Engineer: This site on splicing factor U2af large subunit A, from Noccaea caerulescens, sets greasy helices beside a strand and several charged side chains. An antibody has to cover the hydrocarbon without leaving polar groups stranded.

The target is: MHARRLHVSRLPPTASVLSLASFFNGAMLAVGGTTGAVVSVCIDFIKKYALVEMRTVEEAKAVMLLDGLSFEGYPVVVRRPRDFNHYAA

The starting Fv, numbered sequentially along each chain, is: VH: QVQLVQSGAEVKKPGSSVKVSCKASGYNFLLSDIHWVRQAPGQGLEWMGWITIFMGDAQYNEKFKGRVTITADKSTSTAYMELSSLRSEDTAVYYCARLHNYSNYWGQGTTVTVSS VL: DIQMTQSPSSLSASVGDRVTITCKASQNINNYVAWYQQKPGKAPKSLISSASTLQSGVPSRFSGSGSGTDFTLTISSLQPEDFATYFCQQRYTDRATFGQGTKVEIK

Here is the predicted structure of the unmutated complex.
């Protein structure tokens, strides 16, 4: 079940677990959410992407709006994981 | 619907400053970037800088040597661009724009005339 | 900085002509290119994003193609309202670098 996970690409070389978590948590706070919305961040530095897991399905849907925003110099790409549609919540 | 409405035209003397406003409506202002772009008469588009609203981070074109300041007021959904130490070559139309992967919206432009 | 070089800088065409405008990036920018139309005294209007994605309300005679460094905007059958200046823009980084523009004029 990957309904709470996001695939984040176009990562800048400066990206870290902390900086990505701060960006996603900051976005949730900006739309009236609460702290702790990001459960985990896993970065593949070779393939230049991250998997970000949100606390709830609703929060994962909300952060899809981050697609195209500048993050540390790059307009990031935010997508659902490839197998998301097979496990639609 | 998405709208970016800019403040009115200004006539300025060399050495003064101008502050152009850009009021956003019809979308989530906090989860957006605002870019500032100017166009001198008969010239192309020149990027000045941008701000990520919820982060409050701004970046600038170094050509302006610290003369440009970009800010936002989250409570009024308004972005601002201030250009100081004005010169005649700063005469241009100044645009704000929401530039996103799938949707791009431009303000109507603000004419700034710097006359000696 | 990523430079965007447009060609031609101007062209003359007749209604019904097929018009092609190219834009070359100084480095690989994948498909992160936007195209804009601008008429005198008006703000730029977005036509294409991500090299080939047509914006809402833009006529289907407009199309974009390319990836990497070479990008093309095509107008399949020029209409009277299409006489304008066209700009490409890179969106690979947060610096919104524009091409110098291509003016399309009536022949």
């Amino acid at each position: 079940m990957h309904a709470r996970r996001l695939h984040v690409s176009r990562l800048p070389p400066t990206a870290s677990v902390l900086s990505l978590a701060s960006f996603f948590n900051g976005a949730m706070l900006a739309v009236g959410g609460t702290t702790g919305a990001v459960v985990s961040v896993c970065i593949d530095f070779i393939k230049k992407y991250a998997l970000v897991e949100m606390r709830t399905v609703e929060e994962a849907k909300a952060v899809m709006l981050l697609d195209g925003l500048s993050f540390e110099g790059y307009p990031v790409v935010v997508r659902r994981p490839r197998d998301f549609n097979h496990y639609a919540a | 619907q998405v709208q970016l409405v800019q403040s009115g035209a200004e006539v300025k003397k060399p050495g003064s400053s101008v502050k152009v406003s850009c009021k956003a409506s019809g979308y989530n202002f906090l989860l957006s970037d605002i870019h500032w772009v100017r166009q001198a008469p008969g010239q192309g588009l020149e990027w000045m800088g941008w701000i990520t609203i919820f982060m409050g981070d701004a970046q600038y074109n170094e050509k302006f040597k610290g003369r440009v300041t970009i800010t936002a007021d989250k409570s009024t959904s308004t972005a601002y661009m201030e250009l100081s130490s004005l010169r005649s070559e700063d005469t241009a139309v100044y645009y704000c724009a929401r530039l996103h992967n799938y949707s791009n919206y431009w303000g109507q432009g603000t004419t700034v005339t710097v006359s000696s | 900085d990523i430079q965007m070089t447009q060609s031609p800088s101007s062209l003359s065409a007749s209604v019904g002509d097929r018009v092609t405008i190219t834009c070359k990036a100084s480095q690989n920018i994948n498909n992160y290119v936007a195209w804009y139309q601008q008429k005198p005294g008006k703000a730029p209007k977005s036509l294409i994003s991500s090299a080939s994605t047509l914006q809402s309300g833009v006529p289907s005679r407009f199309s974009g193609s390319g990836s990497g460094t070479d990008f093309t905007l095509t107008i399949s059958s020029l209409q009277p309202e299409d006489f304008a200046t066209y700009f490409c823009q890179q969106r690979y980084t947060d610096r919104a670098t524009f091409g110098q523009g291509t003016k399309v004029e009536i022949k």

Analyst: Every structure and binding effect here is computed, not measured. Initially, heavy L31 and F54 cover the helices, heavy D33 hydrogen-bonds to target S70, and the light chain meets target R10 and G73.

Engineer: True or false: heavy L31I + heavy F54L + light T93E strengthens predicted binding.

Analyst: False; predicted binding weakens. In the starting design, heavy L31 rests against target A27, V31 and L65, heavy F54 covers a patch around target F23, and light T93 is peripheral. The candidate cannot be placed reliably. Poorer hydrophobic fit is plausible, but no single mutation can be blamed.

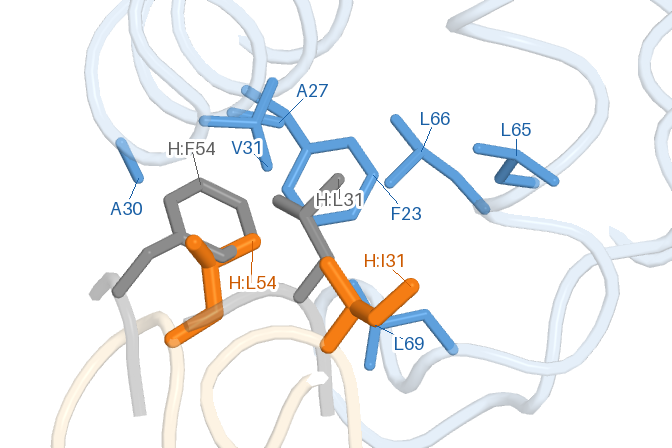
Heavy F54L + heavy L31I, with old side chains gray and new ones orange, near target F23, A27, V31 and L65 in blue. The close-ups each come from a single predicted structure, whose polar contacts are dashed; only those that persist from model to model count as bonds in the text.

Engineer: Is heavy T52L predicted to be the better binder?

Analyst: Yes, predicted better, and it becomes the incumbent. Threonine only grazes target S70, whereas leucine settles against target L69. Extending the hydrophobic surface apparently outweighs losses elsewhere, including heavy D33's hydrogen bond to the target S70 backbone.

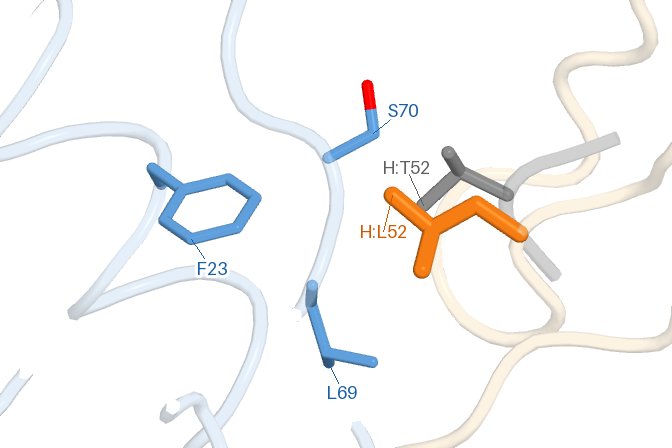
Heavy T52L beside target F23, L69 and S70.

Engineer: I'm tempted to drop heavy L31R + heavy D33S + light Y32H. Would I miss a better binder?

Analyst: No, drop it; predicted binding declines sharply. The incumbent's heavy D33 skims target L69 and its light Y32 leans on target R10, but the candidate's contacts are uncertain. Putting a charge into heavy L31's greasy patch could be costly, though that mutation isn't isolated.

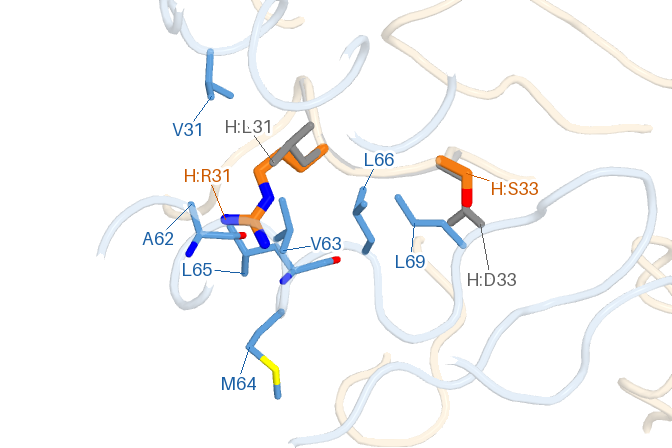
Heavy L31R + heavy D33S, laid onto the earlier design's pose, near target V31, L65 and L69.

Engineer: True or false: heavy F54T improves modelled binding.

Analyst: False; modelled binding gets weaker. The ring spans target F23, G26, A27, A30 and L66, while threonine reaches only A27. Heavy M55 picks up target F23 and G26, apparently without compensating. Small helix residues probably leave room that needs a broad side chain.

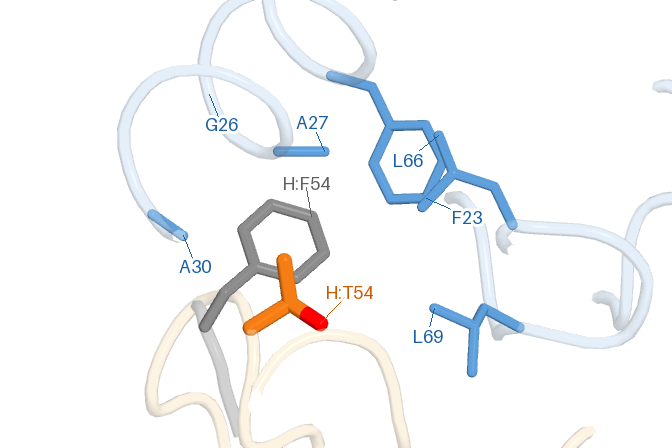
Heavy F54T with target F23, G26, A27, A30 and L66.

Engineer: Is heavy Y102R + light N30D + light Y32R predicted to bind better?

Analyst: Yes, predicted better, and all three carry forward. Heavy 102 goes from brushing target R79 to a salt bridge with target D67. Light 30, previously unengaged, forms another with target R10. Light 32 still lies against R10, although light Y92 loses its backbone hydrogen bond there. The bridges plausibly outweigh placing heavy R102 near target R79 and light R32 near target R10, but individual contributions are unresolved.

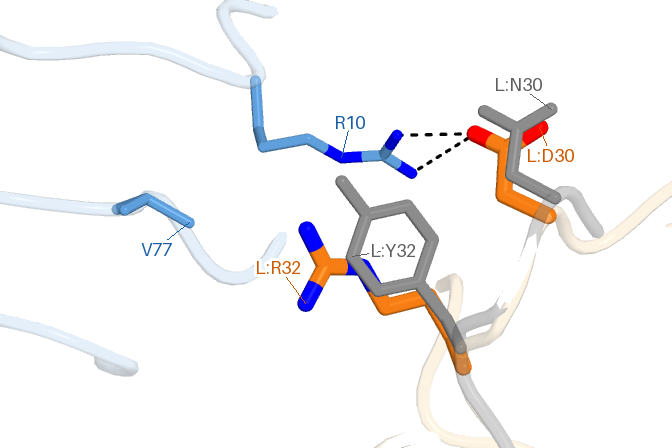
Light Y32R + light N30D near target R10 and V77.

Engineer: Would dropping light Y92T mean missing a better binder?

Analyst: No, computed binding declines. Tyrosine rests against target Y74, while threonine only skims Y74 and P75, suggesting that it lacks the necessary reach. Heavy L30 gains contact with target A30, but heavy N28 loses target L65.

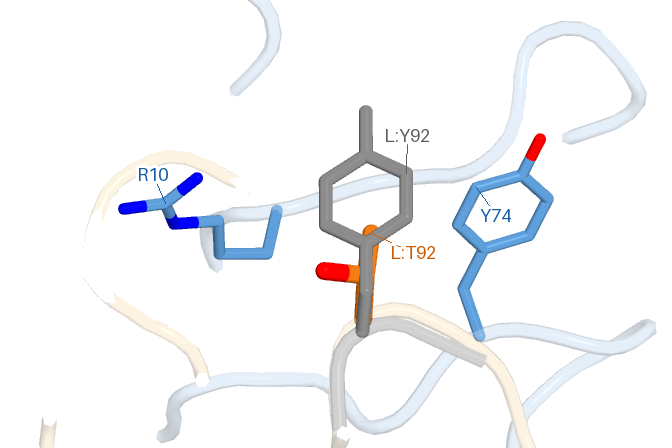
Light Y92T beside target R10 and Y74.

Engineer: True or false: heavy L31I + heavy M55V + light R32T strengthens predicted binding.

Analyst: False; it is predicted weaker. Heavy I31 keeps leucine's partners, and heavy V55 reaches target F23 where methionine has no steady contact. Light T32 largely withdraws from target R10, although light N31 gains a hydrogen bond there, and light Y92 loses target Y74. The light-chain losses may matter, but these mutations can't be separated.

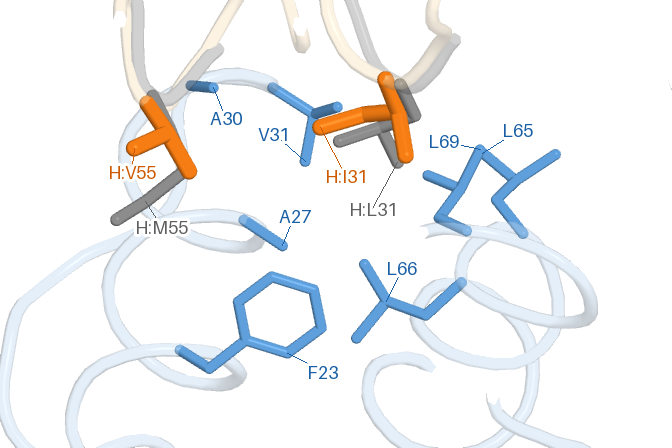
Heavy L31I + heavy M55V near target F23, A27, V31 and L65.

Engineer: Is heavy L52F predicted to be the better binder?

Analyst: No, predicted far worse. Phenylalanine keeps leucine's contact with target L69 and adds F23, while heavy F54 loses target L66. The ring may crowd its neighbour, though the contacts alone don't explain so large a decline.

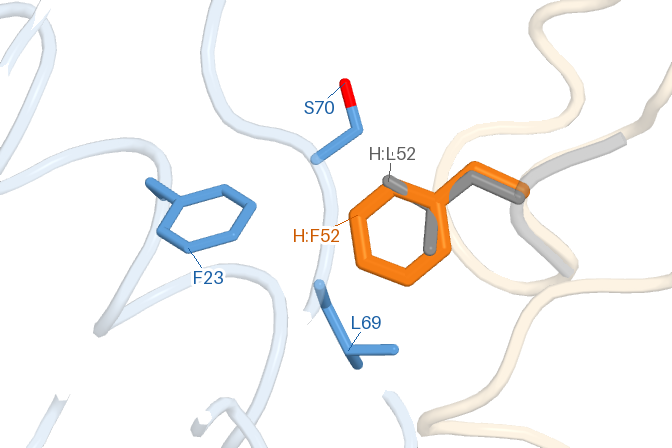
Heavy L52F with target F23, L69 and S70.

Engineer: I'm tempted to drop light R91Y from the panel. Would I miss an improvement?

Analyst: No, it is expected to bind about the same, so the incumbent stays. Either side chain merely brushes target P75. New contacts from heavy D33 to target L69 and light N31 to target R10 bring no evident benefit.

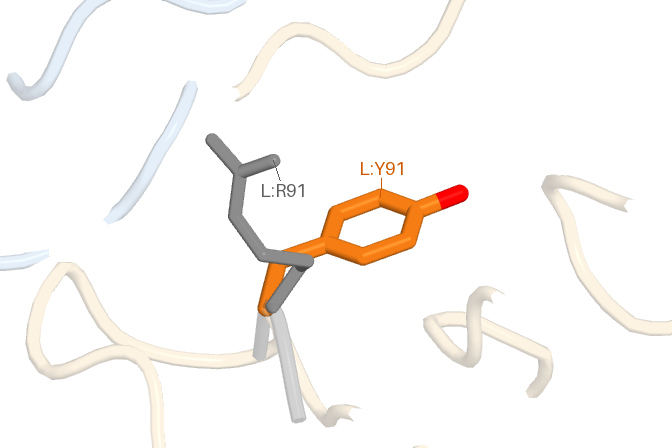
Light R91Y, with no target residue close enough to draw.

Engineer: True or false: light Y92Q strengthens computed binding.

Analyst: False; computed binding weakens. Glutamine exchanges tyrosine's contact with target Y74 for glancing approaches to R10, Y74 and P75. A longer polar chain seems no substitute for a flat ring.

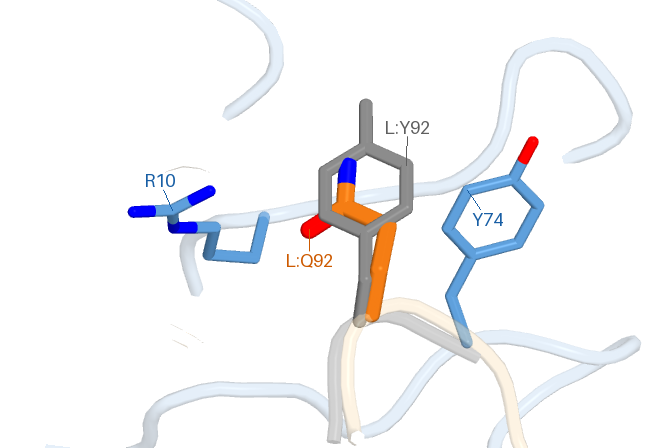
Light Y92Q near target R10 and Y74.

Engineer: Is light Y92S predicted to bind better?

Analyst: No, predicted worse. Serine also gives up the close contact with target Y74, only grazing it and P75. Threonine, glutamine and serine all fall short, suggesting that aromatic bulk matters here.

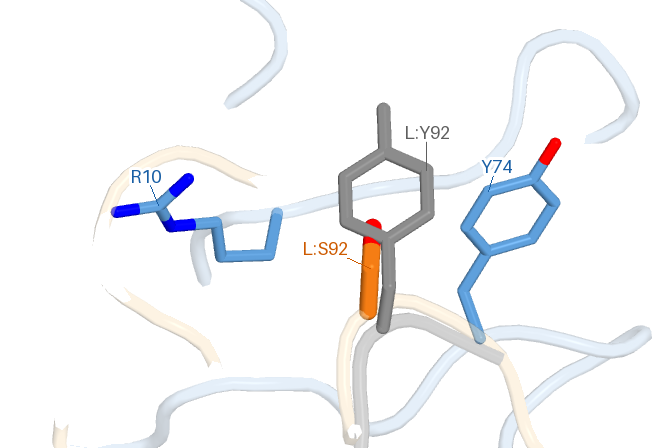
Light Y92S with target R10 and Y74.

Engineer: Would discarding light D94S cost me a better binder?

Analyst: Yes, keep it; predicted binding improves, making it the incumbent. Serine retains the hydrogen bond to target S70 and the backbone pairing with target G73, and adds a bond to that glycine's backbone. Heavy D33 regains its bonds to target S70, perhaps because a competing carboxylate is gone. Heavy N28 loses target L65 and light Y92 loses target Y74, so that ring contact may not fully explain tyrosine's value.

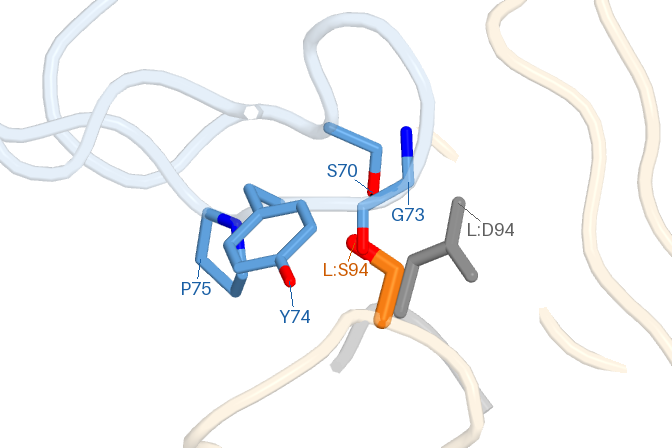
Light D94S beside target S70, G73, Y74 and P75.

Engineer: True or false: heavy N28S strengthens predicted binding.

Analyst: False; predicted binding is essentially unchanged, and asparagine stays. It scarcely reaches target V31, and serine makes no lasting contact, so there seems little to lose.

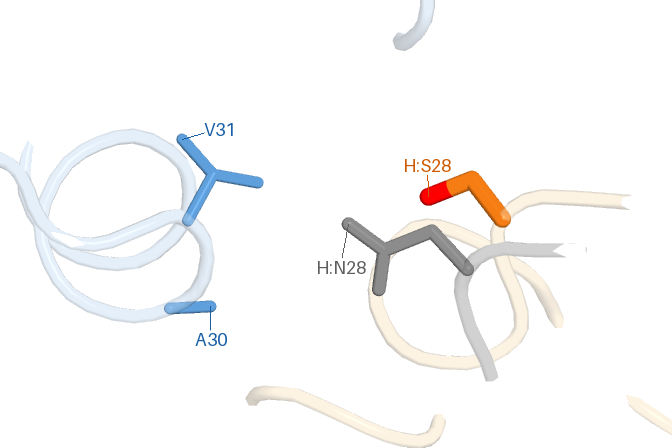
Heavy N28S near target A30 and V31.

Engineer: Is heavy H100G predicted to be the better binder?

Analyst: No, predicted comparable, so the incumbent holds. Histidine hydrogen-bonds to the target D67 backbone and lies against target G68, which glycine only brushes. Heavy N101 gains a hydrogen bond and close contact with target D67, possibly compensating.

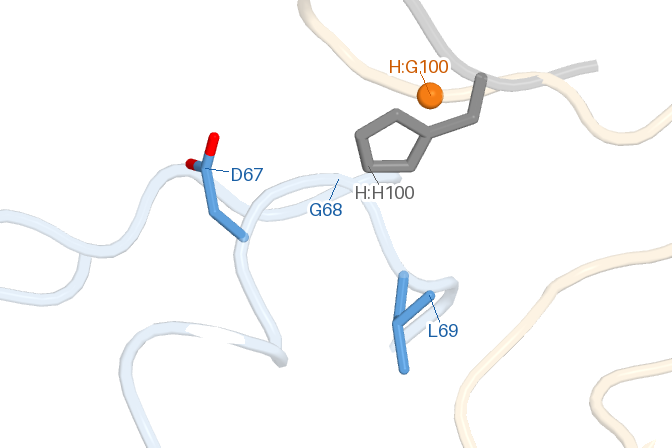
Heavy H100G with target D67, G68 and L69.

Engineer: I'm tempted to drop heavy H100Y. Would I miss a better binder?

Analyst: No, drop it; modelled binding declines. Tyrosine loses histidine's hydrogen bond and only skims target D67, G68 and L69. Unlike glycine, it brings no help from heavy N101, perhaps because its bulk prevents the loop from adjusting.

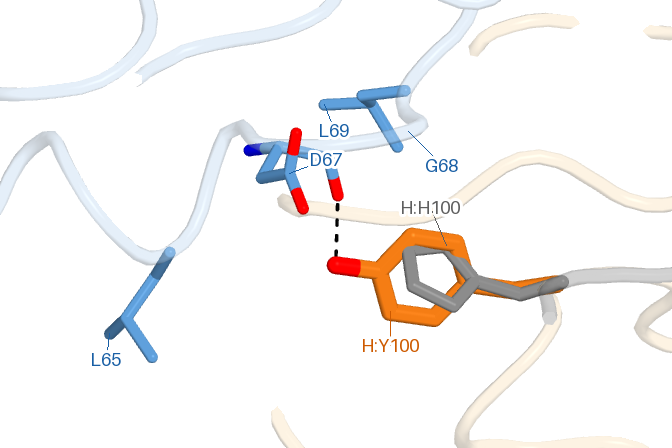
Heavy H100Y near target L65, D67, G68 and L69.

Engineer: Which candidate comes out best overall?

Analyst: The one carrying heavy T52L + heavy Y102R + light N30D + light Y32R + light D94S. It is predicted to bind far better than the start, with a confidently modelled interface.

Its sequence is: VH: QVQLVQSGAEVKKPGSSVKVSCKASGYNFLLSDIHWVRQAPGQGLEWMGWILIFMGDAQYNEKFKGRVTITADKSTSTAYMELSSLRSEDTAVYYCARLHNRSNYWGQGTTVTVSS VL: DIQMTQSPSSLSASVGDRVTITCKASQNIDNRVAWYQQKPGKAPKSLISSASTLQSGVPSRFSGSGSGTDFTLTISSLQPEDFATYFCQQRYTSRATFGQGTKVEIK

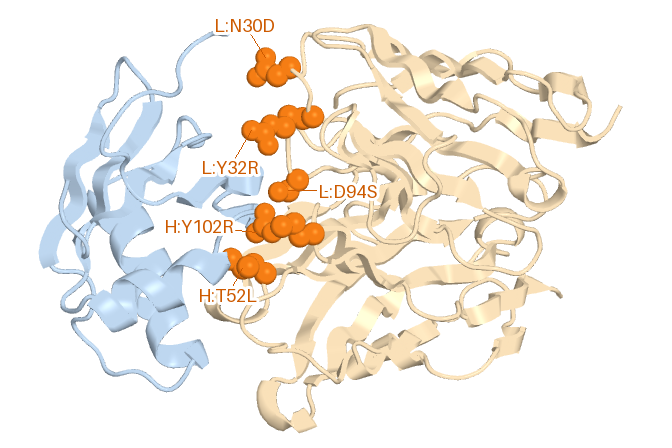
The whole final complex, with the target pale blue, the binder pale orange and side chains that differ from the start as orange spheres.

Engineer: What does this target want from a binder?

Analyst: The predictions favor a fitted hydrophobic core: leucine at heavy 31 against target V31 and L65, leucine at heavy 52 against target F23 and L69, and phenylalanine at heavy 54 across the helix. Around it, they favor hydrogen bonds from heavy D33 and light S94 to target S70, with the serine also engaging target G73, and an aromatic light Y92, which ends up against target R10. Heavy R102, light D30 and light R32 are favored as a set, with salt bridges to target D67 and R10.

They disfavor threonine at heavy 54, phenylalanine at heavy 52, tyrosine at heavy 100 and nonaromatic polar residues at light 92. Heavy 28 and light 91 appear more tolerant.